The target is an IrrE N-terminal-like domain-containing protein from Flavobacteriaceae.

Target sequence: MEDKIRKFWQLFKQQSLVNLLYANGTFESFCDLLSDEEIDSLIQLNVIFIRSVSPSSTIRLSDVSANNQGNLILINIDANRFNAMLPEENIAILLHEIGHVFNPNINGIDGEYLADNYAKQKGYGRWIISGLKKGLNNKWIGFDEKEIELRIKNLQG

Starting minibinder: SNLTKEEKEELIASYREEIADLRFIISAIEQNLDKTKYKGAMKEIIAELKAEVAELQAKIKALQ

Computed backbone of the complex, before any changes:
Amino acid sequence: MEDKIRKFWQLFKQQSLVNLLYANGTFESFCDLLSDEEIDSLIQLNVIFIRSVSPSSTIRLSDVSANNQGNLILINIDANRFNAMLPEENIAILLHEIGHVFNPNINGIDGEYLADNYAKQKGYGRWIISGLKKGLNNKWIGFDEKEIELRIKNLQG
Amino acid sequence: SNLTKEEKEELIASYREEIADLRFIISAIEQNLDKTKYKGAMKEIIAELKAEVAELQAKIKALQ
Repeated sequence: MEDKIRKFWQLFKQQSLVNLLYANGTFESFCDLLSDEEIDSLIQLNVIFIRSVSPSSTIRLSDVSANNQGNLILINIDANRFNAMLPEENIAILLHEIGHVFNPNINGIDGEYLADNYAKQKGYGRWIISGLKKGLNNKWIGFDEKEIELRIKNLQG
Repeated sequence: SNLTKEEKEELIASYREEIADLRFIISAIEQNLDKTKYKGAMKEIIAELKAEVAELQAKIKALQ
């Protein structure tokens, strides 16, 4: 258990992001939802969480010249939207982004379904729906009504 | 501040390590700008990471 949280810390290079997650009450709860094997996989895939004000996303970088790994996957967290959501909605967003990591090469709405389904399998499907509705109601950039309708229908059924 | 010399040195080392990590990430994004159709979003991320590097550099200077 202590070893799992220590491994989980390896995925974070920004203290300001760790501080955001602790202030939101999500850091340890998020770690607890991941198995040791899942955390090991994220480390092996060279996943790093970062914070910005751009919409949350999973960014795949290749041909990274500074090391022997060649690839880097960034999970970007929209800090402003994170502060505007409930802890459970924030965990759901993080799980959705991990869903993209574990379902590579699936683009468009089908990729969104796979990412949403990962969060649903962890018990957070209703919190994806809640976050989508909040983003739509707040008219946040990147919240397309037709896409959201399809994703909610997929999560419900 | 009420920090000992050793505590200041540990904080500075931690901030420098974080700066190095952020610069690595910035460079990785920059190396991938020509491979993406989302250049605007990636440039915004770079700018924010660079701003955080500047904040960390100021924190180091304040401890010295």

All structures and binding effects here are computed rather than measured, and they may be mistaken.

The first variant is K35S, in the binder's first helix, where K35 forms a salt bridge with the target's D63. The edit is expected to reduce affinity. S35 makes no lasting contact, and although the binder's I45 picks up the target's N76, that apparently cannot replace a long, positive side chain reaching an acidic loop residue. The starting design remains the template, the best design so far, on which each new variant is built.

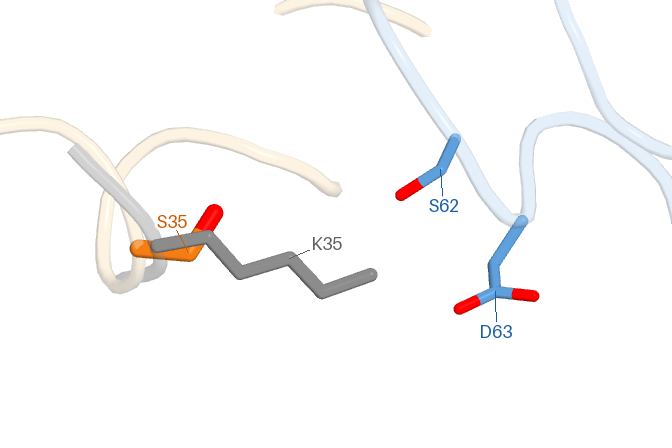
K35S beside the target's S62 and D63, with the old side chain gray, the new one orange and target residues blue. Each close-up shows one of several predicted models, with close polar atoms joined by dashes; a bond that most other predictions lack is treated as absent in the text.

E44T, in the second helix, replaces a glutamate that hydrogen-bonds to the target's S54. Predicted affinity rises, and this variant becomes the template. T44 only grazes the target's V53 and S54, so the contacts don't explain the gain. Perhaps a compact, neutral residue is easier to fit beside this loop than a flexible, charged one.

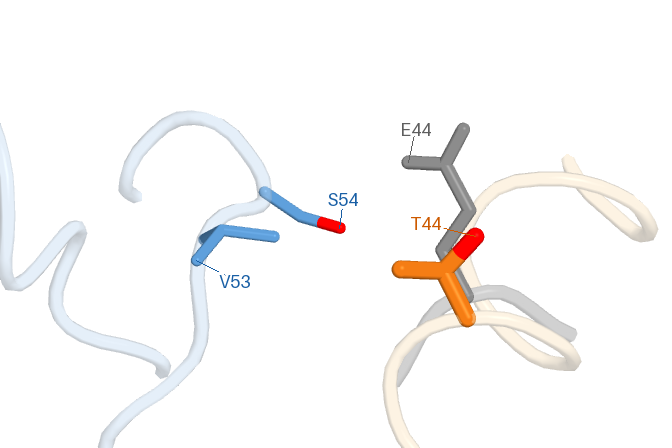
E44T with the target's V53 and S54.

I29F+L49A edits both helices. I29 rests against the target's L74, while L49 just brushes its Q14. The pair is expected to reduce affinity sharply and is dropped. No reliable binding arrangement emerges. The ring could crowd the surface around L74, or alanine could weaken the binder's own packing, but the effects cannot be separated.

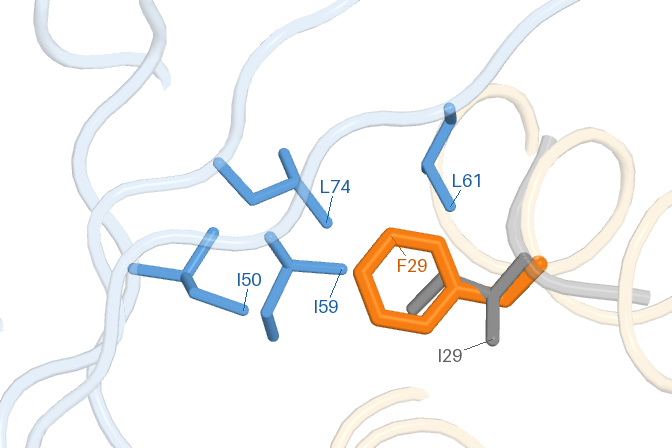
I29F laid onto the template's pose, with the target's I50, I59, L61 and L74.

Q31W replaces a first-helix glutamine that hydrogen-bonds to the backbone of the target's S65. The expected result is lower affinity, so Q31 stays. W31 lies against the target's D63 and hydrogen-bonds to that residue's backbone instead. A bulky ring may suit this polar loop less well than a slim amide does.

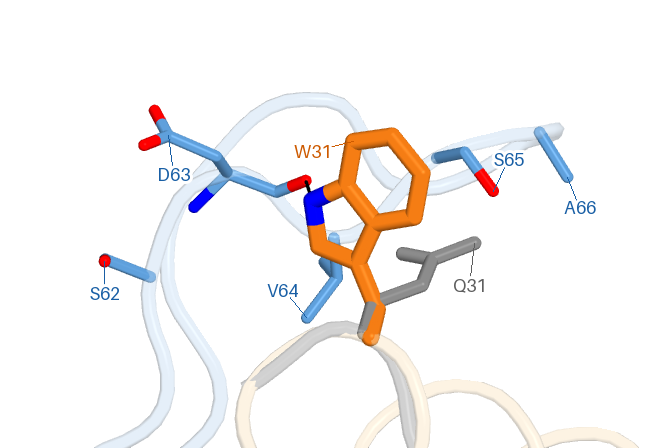
Q31W alongside the target's S62, D63, V64, S65 and A66.

Next door, N32I changes a residue that both touches the target's L61 and hydrogen-bonds to the backbone of its S62. A large loss of affinity is predicted, and the edit is discarded. I32 still meets L61, but its side chain cannot hydrogen-bond. The binder's K35 also loses its links to S62 and D63, and F24 shifts from the target's V64 to A66 and L72. The asparagine probably holds this stretch of helix in register.

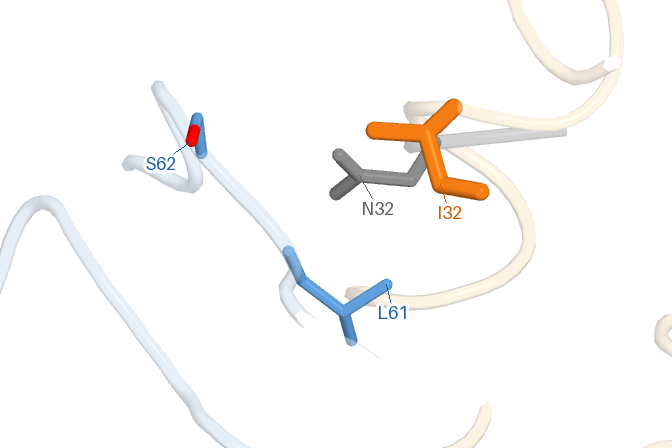
N32I with the target's L61 and S62.

M42F, in the second helix, swaps out a methionine that leans on the target's I59. Affinity is expected to stay about the same, and the template is unchanged. F42 reaches the target's L61 as well as I59, so there seems to be room for a ring, though the added contact brings no clear benefit.

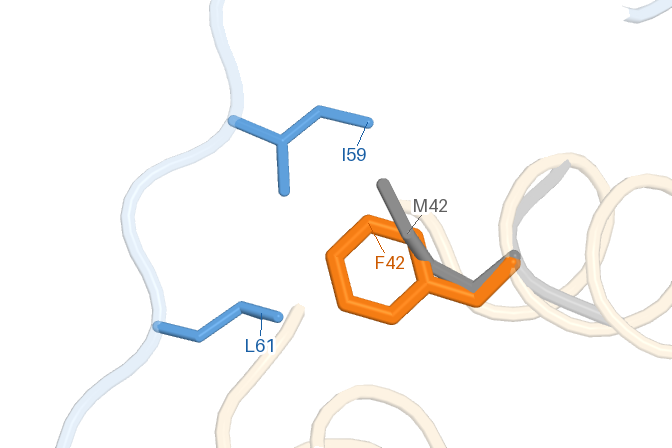
M42F with the target's I59 and L61.

D21E+M42E pairs an edit in the first helix, where D21 sits against the target's K13, with another at the methionine touching I59. Predicted affinity hardly moves, and neither edit is kept. E21 still meets K13, while E42 has no steady partner. Unless the edits offset each other, the I59 contact appears dispensable.

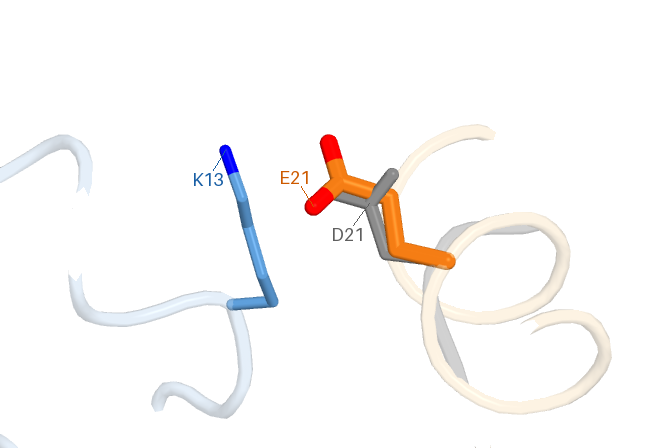
D21E with the target's K13.

I25Y alters a first-helix residue nestled against the target's hydrophobic I50 and L74. This is expected to reduce affinity, so I25 is retained. Y25 keeps L74 and reaches K13, I48 and L72, but leaves I50. Elsewhere, the binder's A41 and I45 gain contacts along the target's S52–S54 stretch, while E48 loses its hydrogen bond to the V53 backbone and E18 stops resting on the target's Q15. The larger side chain seems to reseat the binder in a poorer fit.

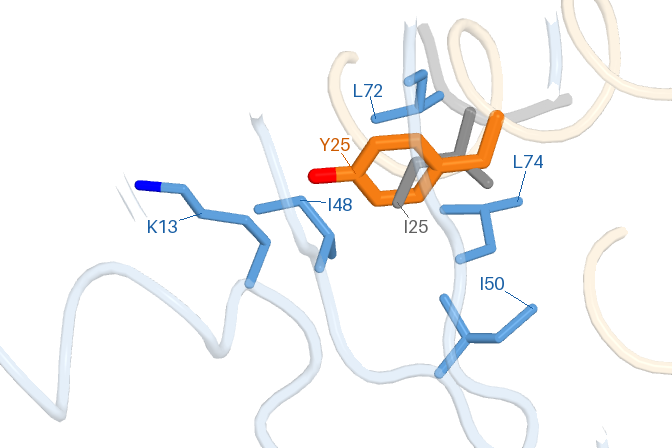
I25Y among the target's K13, I48, I50, L72 and L74.

L22E puts a charge in place of a first-helix leucine that lies against the target's Q14. The variant is predicted to bind more weakly and is set aside. E22 still touches Q14, but the binder's E52 no longer rests on that glutamine. Two nearby glutamates may repel each other where leucine offered a nonpolar surface.

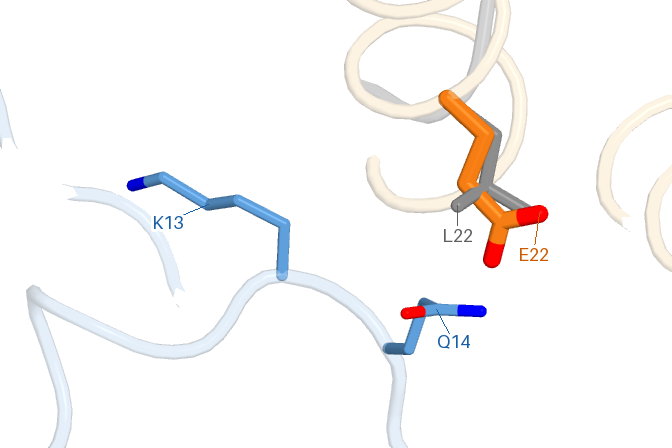
L22E with the target's K13 and Q14.

E48D shortens a second-helix residue that contacts the target's S52 and V53 and hydrogen-bonds to the V53 backbone. The edit is expected to enhance affinity and joins E44T in the template. D48 preserves those interactions, and the binder's I45 now settles against the target's S54. A shorter side chain plausibly lets the helix sit closer to this loop.

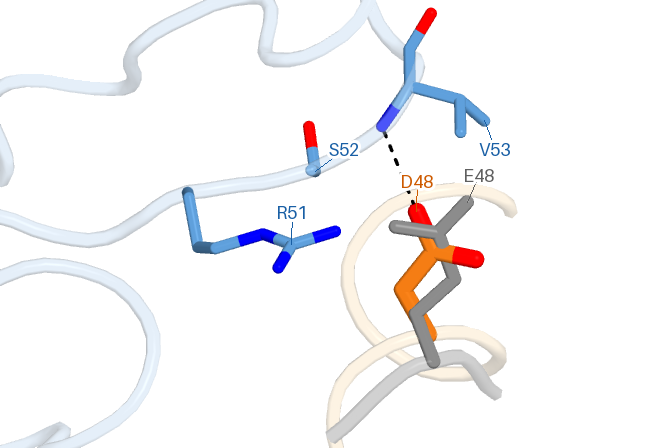
E48D with the target's R51, S52 and V53.

A28Y+I29Y changes neighbors in the first helix, which touch the target's V64 and L74, respectively. Predicted affinity falls steeply, and the template stands. The variant has no dependable modelled pose. The rings may be too large for this hydrophobic surface. Both variants with an aromatic at position 29 behave this way, but each carries another edit, so that position alone cannot be blamed.

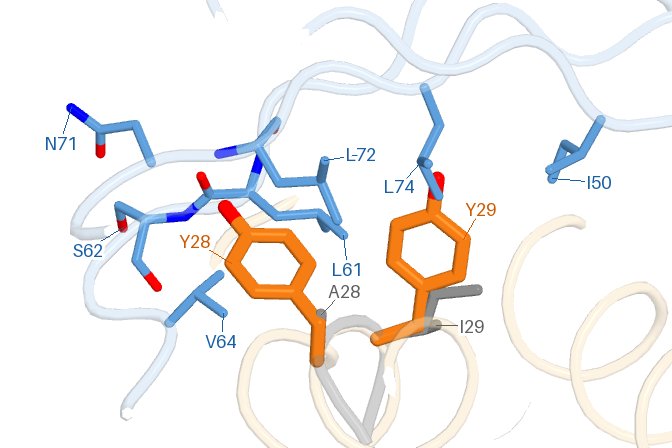
A28Y+I29Y laid onto the template's pose, with the target's I50, L61, S62, V64, N71, L72 and L74.

E18D trims a first-helix glutamate that hydrogen-bonds to the backbone of the target's Q15. Little change in affinity is expected, and E18 remains. D18 scarcely reaches Q15, which suggests that the hydrogen bond contributes little, perhaps because water can stand in for it.

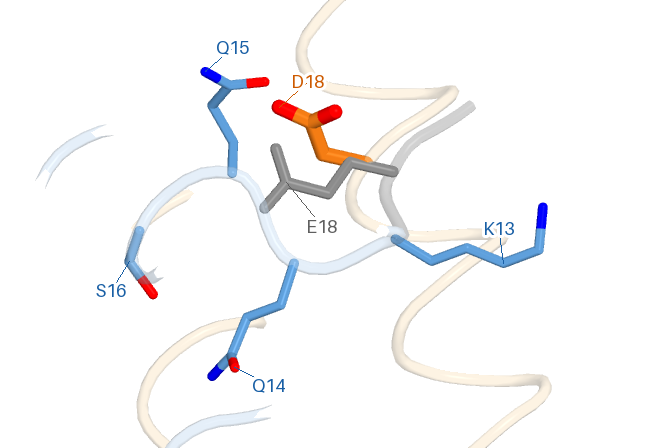
E18D near the target's K13, Q14, Q15 and S16.

M42F+E52Y revisits the methionine on the target's I59 and also replaces E52, a second-helix residue that hydrogen-bonds to the target's Q14 and S16 and rests on Q14. Together the edits are expected to enhance affinity, and both enter the template. F42 again spans I59 and L61. Y52 lies against Q14 and S16 and hydrogen-bonds to the S16 backbone, combining a broad ring with a polar tip. M42F alone was neutral on an earlier template, which points toward the tyrosine, but E52Y is untested alone and the gain may need both.

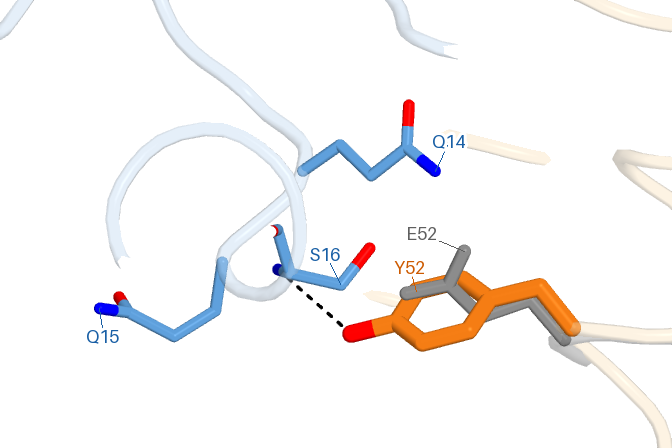
E52Y with the target's Q14, Q15 and S16.

K35R changes the lysine that, in the current template, hydrogen-bonds to the target's S62 and forms the salt bridge with D63. Predicted affinity is essentially unchanged, so lysine stays. R35 keeps both interactions, adds a hydrogen bond to the S62 backbone and lies against D63. Taken with K35S, this suggests that a long, positive side chain matters more than which one it is.

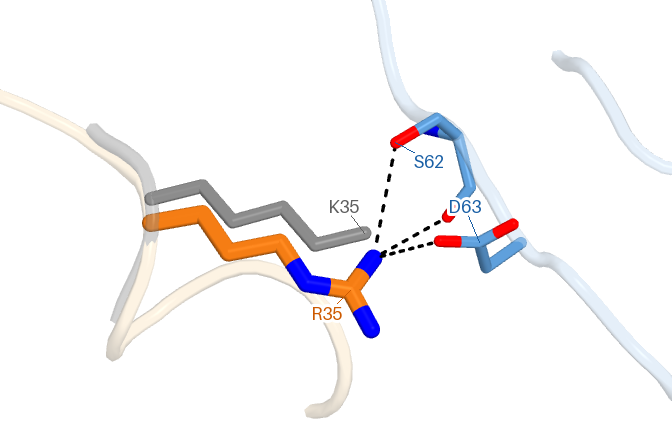
K35R with the target's S62 and D63.

D21W puts a large aromatic in place of the aspartate touching the target's K13. It is expected to leave affinity about where it was and is not adopted. W21 contacts both K13 and the target's I48, and the binder's E18 gains a contact with Q14. The added packing may merely offset the loss of a negative charge near the lysine.

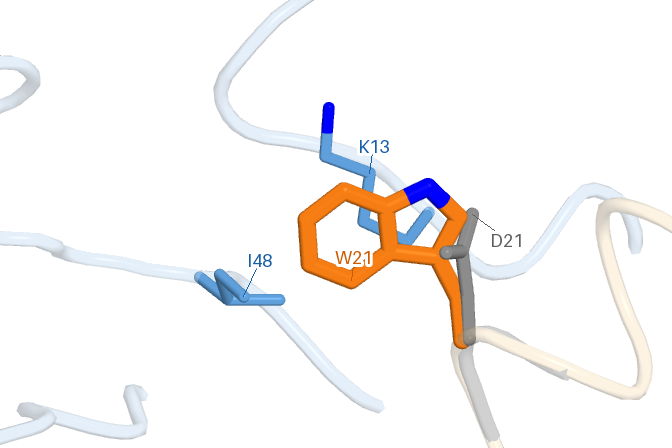
D21W with the target's K13 and I48.

D21E, now on its own, lengthens that same K13-facing aspartate. No appreciable change in affinity is predicted, and the template keeps D21. E21 rests on K13 just as aspartate does, in keeping with a tolerant position.

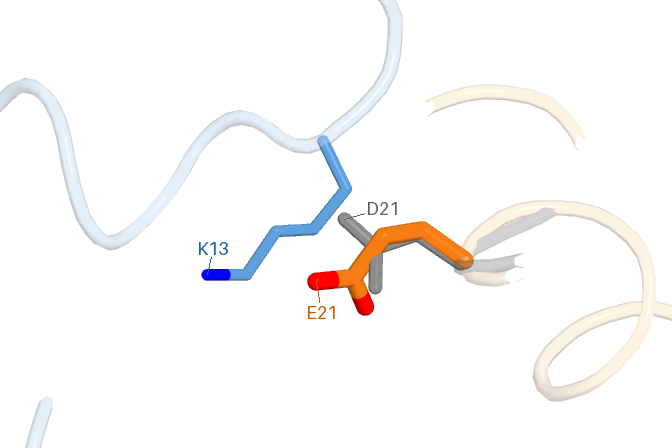
D21E with the target's K13.

The best design overall carries M42F+E44T+E48D+E52Y, all in the second helix. It has a confidently modelled interface and is expected to bind far more strongly than the starting design.

Final sequence: SNLTKEEKEELIASYREEIADLRFIISAIEQNLDKTKYKGAFKTIIADLKAYVAELQAKIKALQ

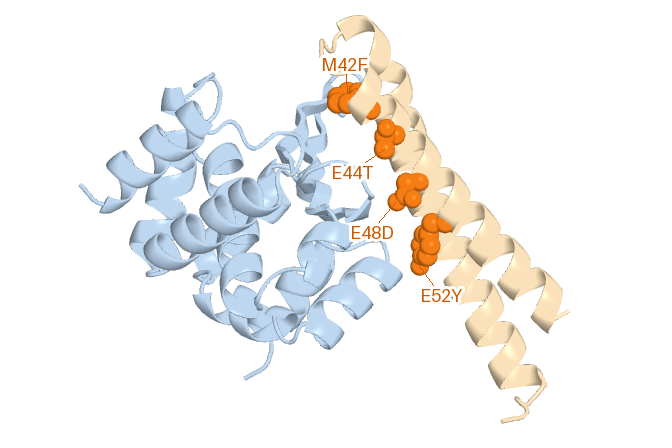
The whole final complex, with the target pale blue, the binder pale orange and the side chains that differ from the start as orange spheres.

The predictions favor a first helix that lays modestly sized hydrophobic side chains on the target: the binder's I25 and I29 against I50 and L74, A28 against V64, and L22 against Q14. Beside these, they favor specific polar partners for the target's S62–S65 stretch, with glutamine at binder position 31, asparagine at 32 and lysine or arginine at 35 to pair with D63.

On the second helix, they favor short polar residues, T44 and D48, facing the target's S52–S54 stretch, and Y52 against Q14 and S16, at least in combination with F42. Binder positions 18, 21 and 42 tolerate the substitutions tried.

The changes they disfavor are removing the hydrogen bond at 32 or the positive charge at 35, placing an acid at 22, and adding aromatic bulk at 25 or 31, and possibly at 28 and 29. On this target, touching more residues does not by itself improve predicted binding.